Student: The target is the core-binding (CB) domain of the tyrosine recombinase XerC from Chlamydia pneumoniae.

Target sequence: MIASIYSFLDYLKMVKSASPHTLRNYCLDLNGLKIFLEERGNLAPSSPLQLATEKRKVSELPFSLFTKEHVRMYIAKLIENGKAKRTIKRCLSSIKSFAHYCV

Starting nanobody sequence: QGQLVESGGGLVQPGGSLRLSCADAGSSSIVLFAAWYRQAPGKERELVARINSYGGTNYADFVKGRFTISRDNAKSTLYLQMNSLKPEDTAMYYCARRDFVGFGAREYWGQGTRVTVSA

Predicted structure:
Amino acid sequence: MIASIYSFLDYLKMVKSASPHTLRNYCLDLNGLKIFLEERGNLAPSSPLQLATEKRKVSELPFSLFTKEHVRMYIAKLIENGKAKRTIKRCLSSIKSFAHYCV
Amino acid sequence: QGQLVESGGGLVQPGGSLRLSCADAGSSSIVLFAAWYRQAPGKERELVARINSYGGTNYADFVKGRFTISRDNAKSTLYLQMNSLKPEDTAMYYCARRDFVGFGAREYWGQGTRVTVSA
């Protein structure tokens, strides 16, 4: 899954000409999902997602953890943590865009 | 933001038992996991055990079933039951918590409790 996140971020940069600000927001939003899925799967924490290619480390995060149910649970955790509605909407949009890229 | 406070360390003979406790005053952040680390003189700090918010546990290989991590969410207290203690278990034991903050993670540390295992 992590390699696919980096492929998606590179696609946004190179093909869609996404701004640095847009890329940073996608990276932040997907990093939050990554952390949640790692904990849900009882996996060891891995390096944060990085936009800088030379700082990237790829670990295994099974795509089997990336389910509609786990995404709903993650969004519920963000609501419980008091994240602003606009922030949650942006995060869900980032996740949906990544999911569409992977299909 | 609560502090992590360890207790239950002390001097024990080989083969003995100790129960470490870590009081956590709580946090408004999402807790990812809680853990015990140890550091012996002249060695690097190493993971002993961790427990995630779903009850999943991980132990270092040197534990070999001798230690059990547990958590009482109602009391906000983390435990480490240490049995069959050996001289090589002598170390400072630290409680740690990893929280989800700002779409990332942040670690908080206690001050430590000393465990000495000697004949």
């Amino acid at each position: 899954m992590i390699a696919s996140i980096y492929s998606f971020l590179d696609y946004l940069k190179m093909v869609k000409s996404a701004s640095p600000h847009t890329l940073r927001n996608y990276c932040l939003d997907l990093n939050g999902l990554k952390i949640f899925l790692e904990e849900r799967g009882n996996l060891a924490p891995s390096s944060p997602l990085q936009l800088a290619t030379e700082k990237r480390k790829v670990s295994e995060l099974p795509f089997s953890l990336f389910t509609k149910e786990h995404v709903r649970m993650y969004i519920a955790k963000l609501i419980e943590n008091g994240k602003a509605k606009r922030t949650i909407k942006r995060c869900l949009s980032s996740i949906k865009s990544f999911a569409h890229y992977c299909v | 933001q609560g502090q992590l406070v360890e207790s239950g360390g002390g001097l024990v003979q080989p083969g003995g038992s100790l129960r470490l406790s870590c009081a956590d005053a709580g946090s408004s952040s999402i807790v990812l996991f809680a853990a015990w680390y140890r550091q012996a003189p002249g060695k690097e700090r190493e993971l002993v055990a961790r427990i995630n918010s779903y009850g999943g546990t991980n132990y270092a290989d040197f534990v070999k079933g001798r230690f059990t991590i547990s958590r009482d969410n109602a009391k906000s207290t983390l435990y480490l039951q240490m049995n069959s203690l050996k001289p090589e278990d002598t170390a400072m034991y630290y409680c740690a918590r990893r929280d989800f903050v700002g779409f990332g993670a942040r670690e908080y540390w206690g001050q430590g409790t000393r465990v000495t295992v000697s004949a």

All structures and binding outcomes here are computed predictions, with no affinity measurements behind them.

The first design carries N58G in the binder's CDR2, where Asn58 only grazes target Asn42. What happens?

Tutor: The mutation is expected to reduce affinity sharply, and the binder can no longer be placed reliably on the target. So light a contact hardly explains that, though glycine may loosen the backbone nearby. The starting design remains the parent, the one each new mutation builds on.

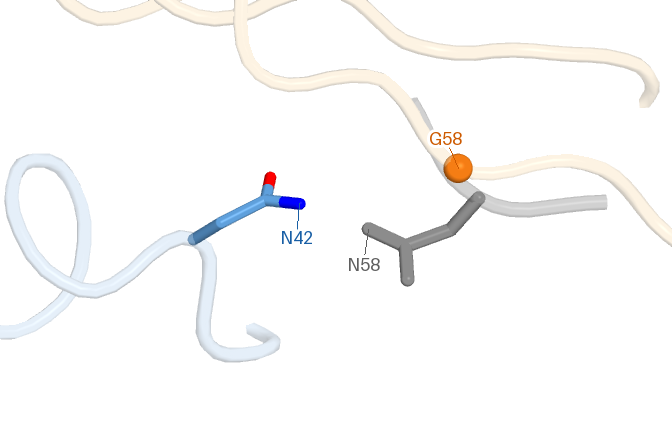
N58G beside target Asn42, with the old side chain in gray, the new in orange and target residues in blue. Each close-up shows one of several predicted models, with close polar atoms joined by dashes; the description keeps to bonds found in a majority of the models.

Student: What about G104M in CDR3? Gly104 lightly brushes target Asn31 and Ile35.

Tutor: The predicted effect is strongly negative, with no dependable model of the complex. There may be too little room beside the target helix for methionine's long side chain.

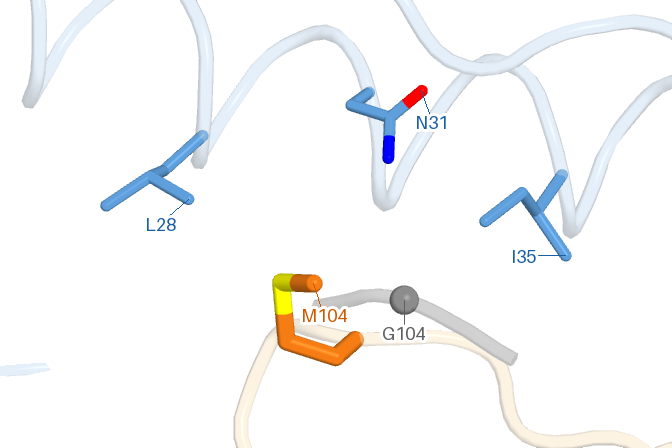
G104M with target Leu28, Asn31 and Ile35.

Student: Also in CDR3, Phe100 rests against target Gly32, Ile35, Tyr74 and Leu78. How does F100T fare?

Tutor: It is expected to reduce affinity greatly, and the binding arrangement becomes uncertain. The ring spans a largely hydrophobic patch on the target's helices, which a small, polar threonine probably cannot cover.

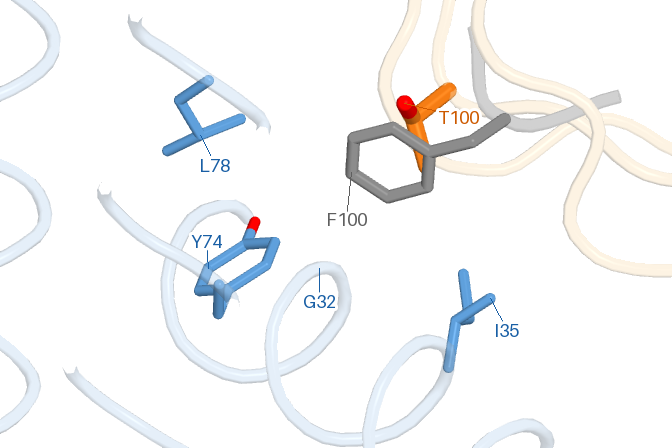
F100T among target Gly32, Ile35, Tyr74 and Leu78.

Student: Phe103, in the same loop, contacts target Leu28, Gly32, Leu78 and Thr87, and its backbone hydrogen-bonds to target Asn31. What does F103I do?

Tutor: Its predicted effect is large and negative, leaving no trustworthy pose. Isoleucine is still hydrophobic, so shape is likely what matters: a flat ring can lie over the target's Gly32 and reach residues that a shorter, branched chain would miss.

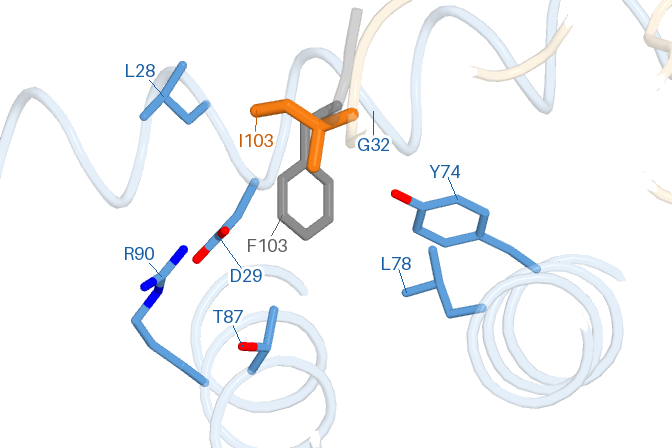
F103I with target residues including Leu28, Gly32, Leu78 and Thr87.

Student: In CDR1, Ser28 has no consistent contact with the target. What comes of S28H?

Tutor: The predicted effect is about neutral. His28 finds no lasting partner either, which probably explains why the swap matters so little. The parent keeps its serine.

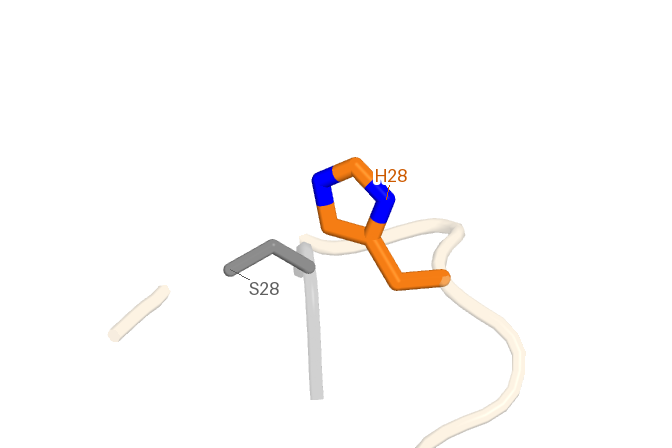
S28H, with the old binder laid onto the new pose and no target residue close enough to draw.

Student: And F33K? Phe33 of CDR1 lies against Pro45 in a target loop.

Tutor: This one is expected to reduce affinity severely, and no clear binding mode emerges. Aromatic rings sit well against proline, and a flexible, charged lysine is presumably a poor substitute for that flat face.

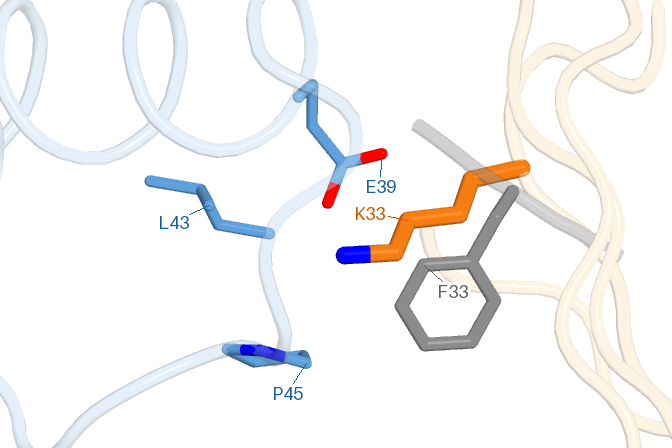
F33K laid onto the parent's pose, with target Glu39, Leu43 and Pro45.

Student: Glu107 in CDR3 makes no regular contact with the target. How does E107Y turn out?

Tutor: It is expected to enhance affinity, and this design becomes the parent. Tyr107 only skims target Pro45, but binder Arg98 gains a salt bridge with target Glu39. The benefit may be indirect: removing a negative charge from the loop could free Arg98 to pair with the target's glutamate.

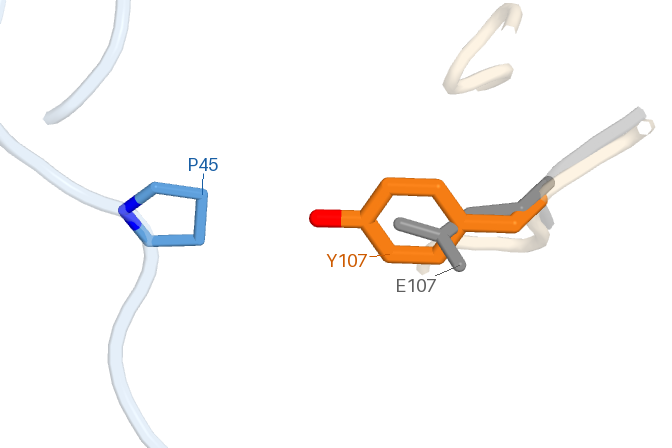
E107Y near target Pro45.

Student: In this parent, Arg50 of CDR2 sits at the edge of contact with target Asn42, Leu43, Ala44 and Pro45. What follows from R50I?

Tutor: A strongly negative predicted effect, with the binder's position left unresolved. Those faint contacts don't account for a loss this large. Perhaps arginine's reach or polarity suits the border of this target loop.

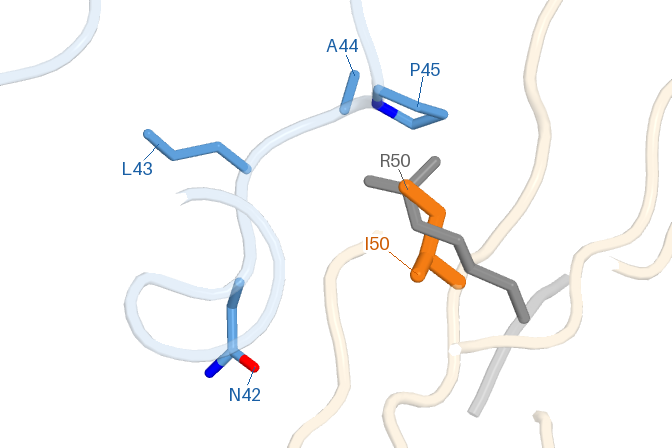
R50I alongside target Asn42, Leu43, Ala44 and Pro45.

Student: What does F103I do with Tyr107 in place? Binder Phe103 now meets target Leu28, Gly32, Thr87 and Cys91, and keeps its backbone bond to Asn31.

Tutor: Again it is expected to reduce affinity greatly, without a credible complex. The same result in two parents suggests that this hydrophobic site needs the ring's size and shape.

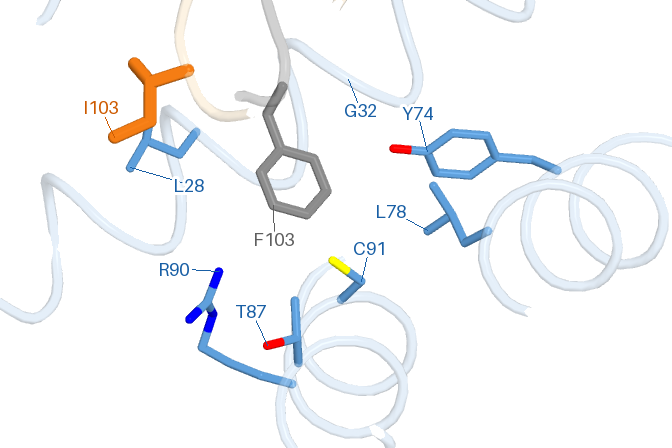
F103I laid onto the parent's pose, with target residues including Leu28, Gly32, Thr87 and Cys91.

Student: Arg98 in CDR3 pairs with target Glu39 and leans on target Pro45. What is the prediction for R98N?

Tutor: The predicted effect is heavily negative, and the model cannot settle on a placement. Asparagine is neutral, so it cannot form the salt bridge, and it is probably too short to preserve the proline contact.

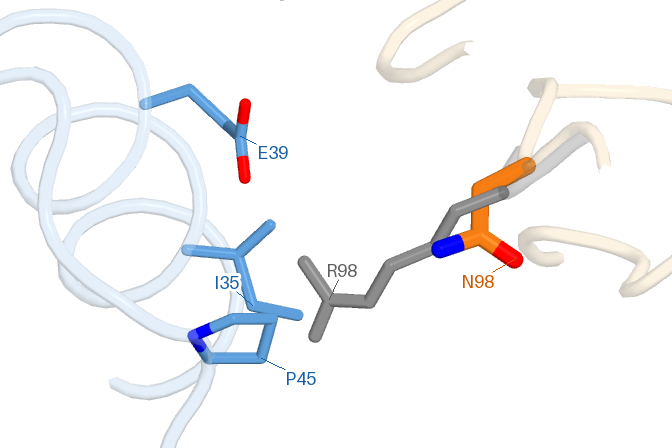
R98N overlaid on the parent's pose, with target Ile35, Glu39 and Pro45.

Student: Thr57 in CDR2 hydrogen-bonds to target Asn42 through its backbone. How about T57N?

Tutor: That is expected to reduce affinity by a wide margin, and the pose becomes unreliable. Asparagine offers the same backbone groups, so the contact alone gives no explanation. Threonine's branched side chain may help hold the backbone in position.

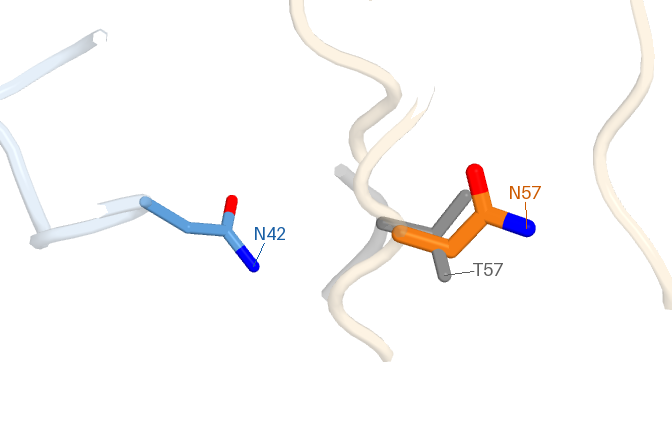
T57N laid onto the parent's pose, beside target Asn42.

Student: Asn52, also in CDR2, hydrogen-bonds to target Asn42 and to the backbone of target Glu39. What happens with N52H?

Tutor: Here the predicted effect is very negative, with no well-defined complex. Histidine can form hydrogen bonds too, but its bulkier ring probably cannot match the geometry of the compact amide.

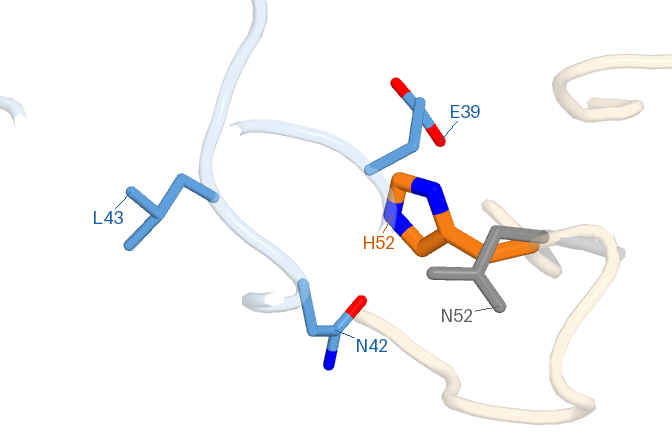
N52H overlaid on the parent's pose, with target Glu39, Asn42 and Leu43.

Student: Back at binder Gly104, in glancing contact with target Asn31 and Ile35, what does G104A give?

Tutor: Even alanine is expected to reduce affinity sharply, leaving the docking in doubt. Since both a methyl group and methionine fare badly, there may be no space for a side chain, or the loop may need a backbone conformation that favors glycine.

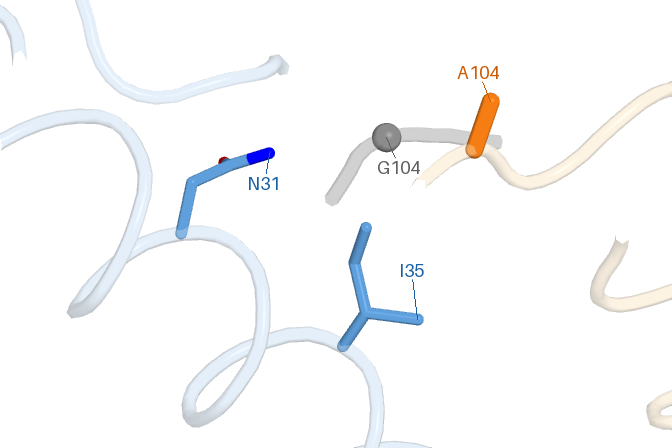
G104A laid onto the parent's pose, with target Asn31 and Ile35.

Student: Ile30 in CDR1 sits against target Lys77 and Asn81. How does I30W compare?

Tutor: The predicted effect is positive, so Trp30 joins Tyr107 in the new parent. Tryptophan keeps those contacts and also reaches target Tyr74 and Leu78, probably burying more hydrophobic surface along that helix. Elsewhere, binder Asn58 gains a hydrogen bond to target Asn42, while a backbone hydrogen bond that Ser28 makes to target Asn81 in the previous parent is lost.

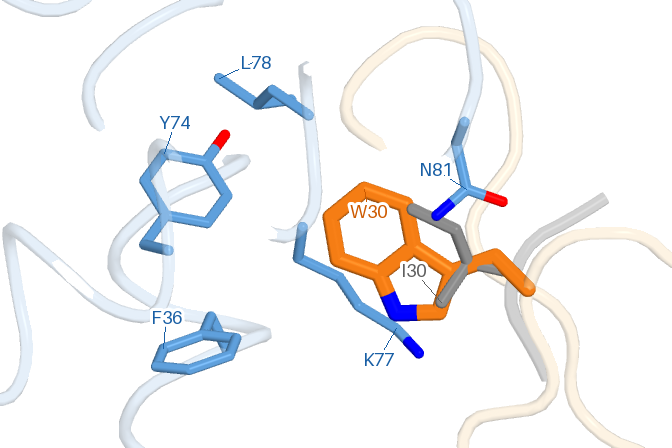
I30W among target Phe36, Tyr74, Lys77, Leu78 and Asn81.

Student: Leu32 of CDR1 nestles against target Ile35 and Glu39. What about L32M?

Tutor: It is expected to reduce affinity, so leucine stays. Met32 touches the same residues, which leaves the cause unclear. Leucine may fit more snugly, or lose less freedom on binding than the flexible methionine.

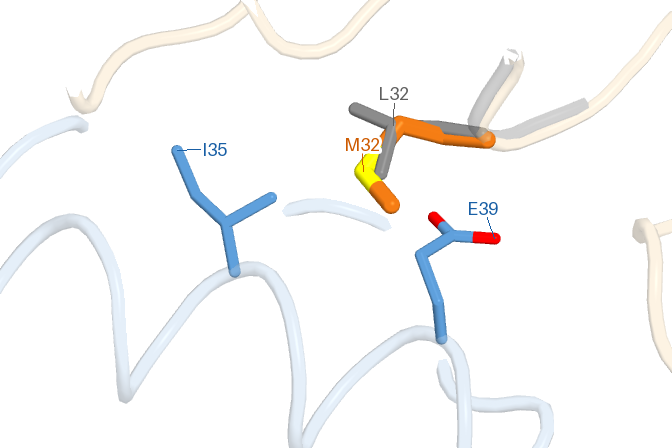
L32M next to target Ile35 and Glu39.

Student: And W30E, where the binder's tryptophan contacts target Tyr74, Lys77, Leu78 and Asn81?

Tutor: The predicted effect is strongly negative. Glu30 retains only target Asn81, and the binder shifts. Binder Arg50 loses its contact with target Ala44, and binder Asn58 its hydrogen bond to target Asn42. Taken together, isoleucine, tryptophan and glutamate suggest that this site rewards broad nonpolar surface over a charge complementary to the target's Lys77.

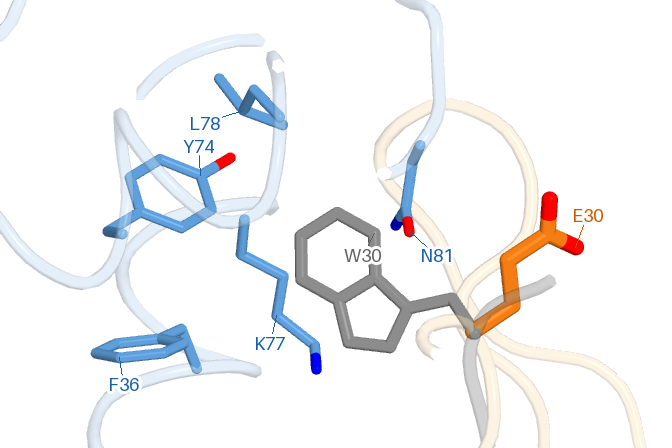
W30E with target Phe36, Tyr74, Lys77, Leu78 and Asn81.

Student: In the parent, binder Arg50 rests on target Ala44. What does R50T do?

Tutor: The mutation is expected to reduce affinity, and it is not kept. Thr50 has no stable target contact, although binder Asn58 gains a hydrogen bond to the backbone of target Asn42. Like isoleucine, threonine may be too short to reach the loop. Its loss is milder, but the parents differ, so the two aren't directly comparable.

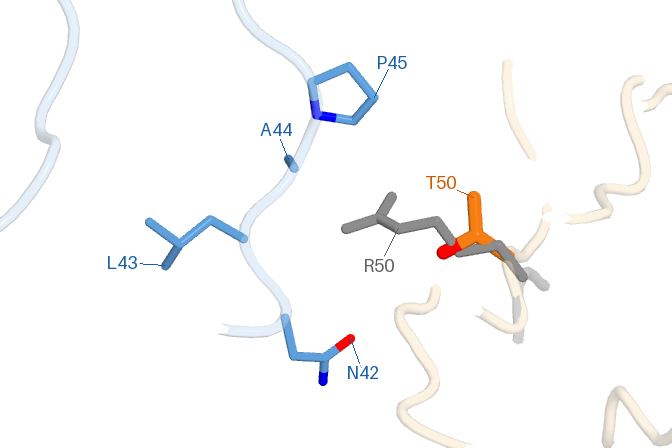
R50T alongside target Asn42, Leu43, Ala44 and Pro45.

Student: Which design is best overall?

Tutor: The one carrying E107Y and I30W. Together they are expected to enhance affinity greatly over the start, and the interface is modelled with confidence.

Final sequence: QGQLVESGGGLVQPGGSLRLSCADAGSSSWVLFAAWYRQAPGKERELVARINSYGGTNYADFVKGRFTISRDNAKSTLYLQMNSLKPEDTAMYYCARRDFVGFGARYYWGQGTRVTVSA

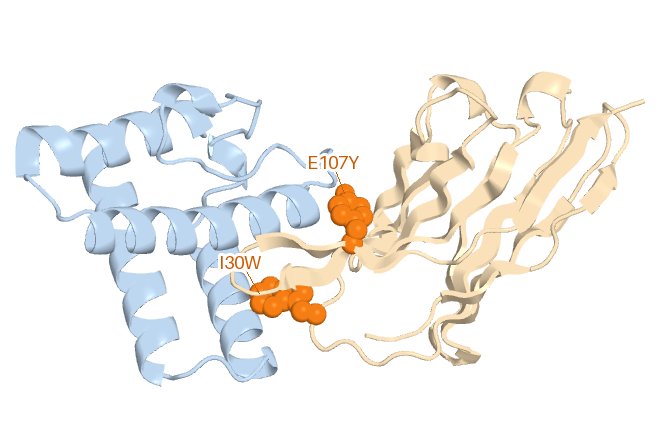
The whole final complex, with the target in pale blue, the binder in pale orange and the side chains from I30W and E107Y as orange spheres.

Student: So what does this target want from a binder?

Tutor: On the target's helices, the predictions favor large aromatic side chains. Binder Trp30 covers target Tyr74, Lys77, Leu78 and Asn81, while binder Phe100 and Phe103 cover the surface around target Gly32. Beside target Ile35, leucine is preferred to methionine at binder position 32, and glycine to either replacement at 104.

Around target Glu39 and the loop after it, they favor precise polar contacts. Binder Asn52, Asn58 and the backbone of Thr57 hydrogen-bond to target Asn42, and binder Arg98 pairs with Glu39, apparently helped by tyrosine in place of glutamate at 107. The binder's aromatic Phe33 meets target Pro45, and its long Arg50 reaches target Ala44.

The predictions argue against trading the interface rings for small or charged residues, shortening either arginine, or altering the hydrogen-bonding residues of CDR2. Light contact is no assurance that a residue can be replaced, as binder Asn58 and Gly104 illustrate.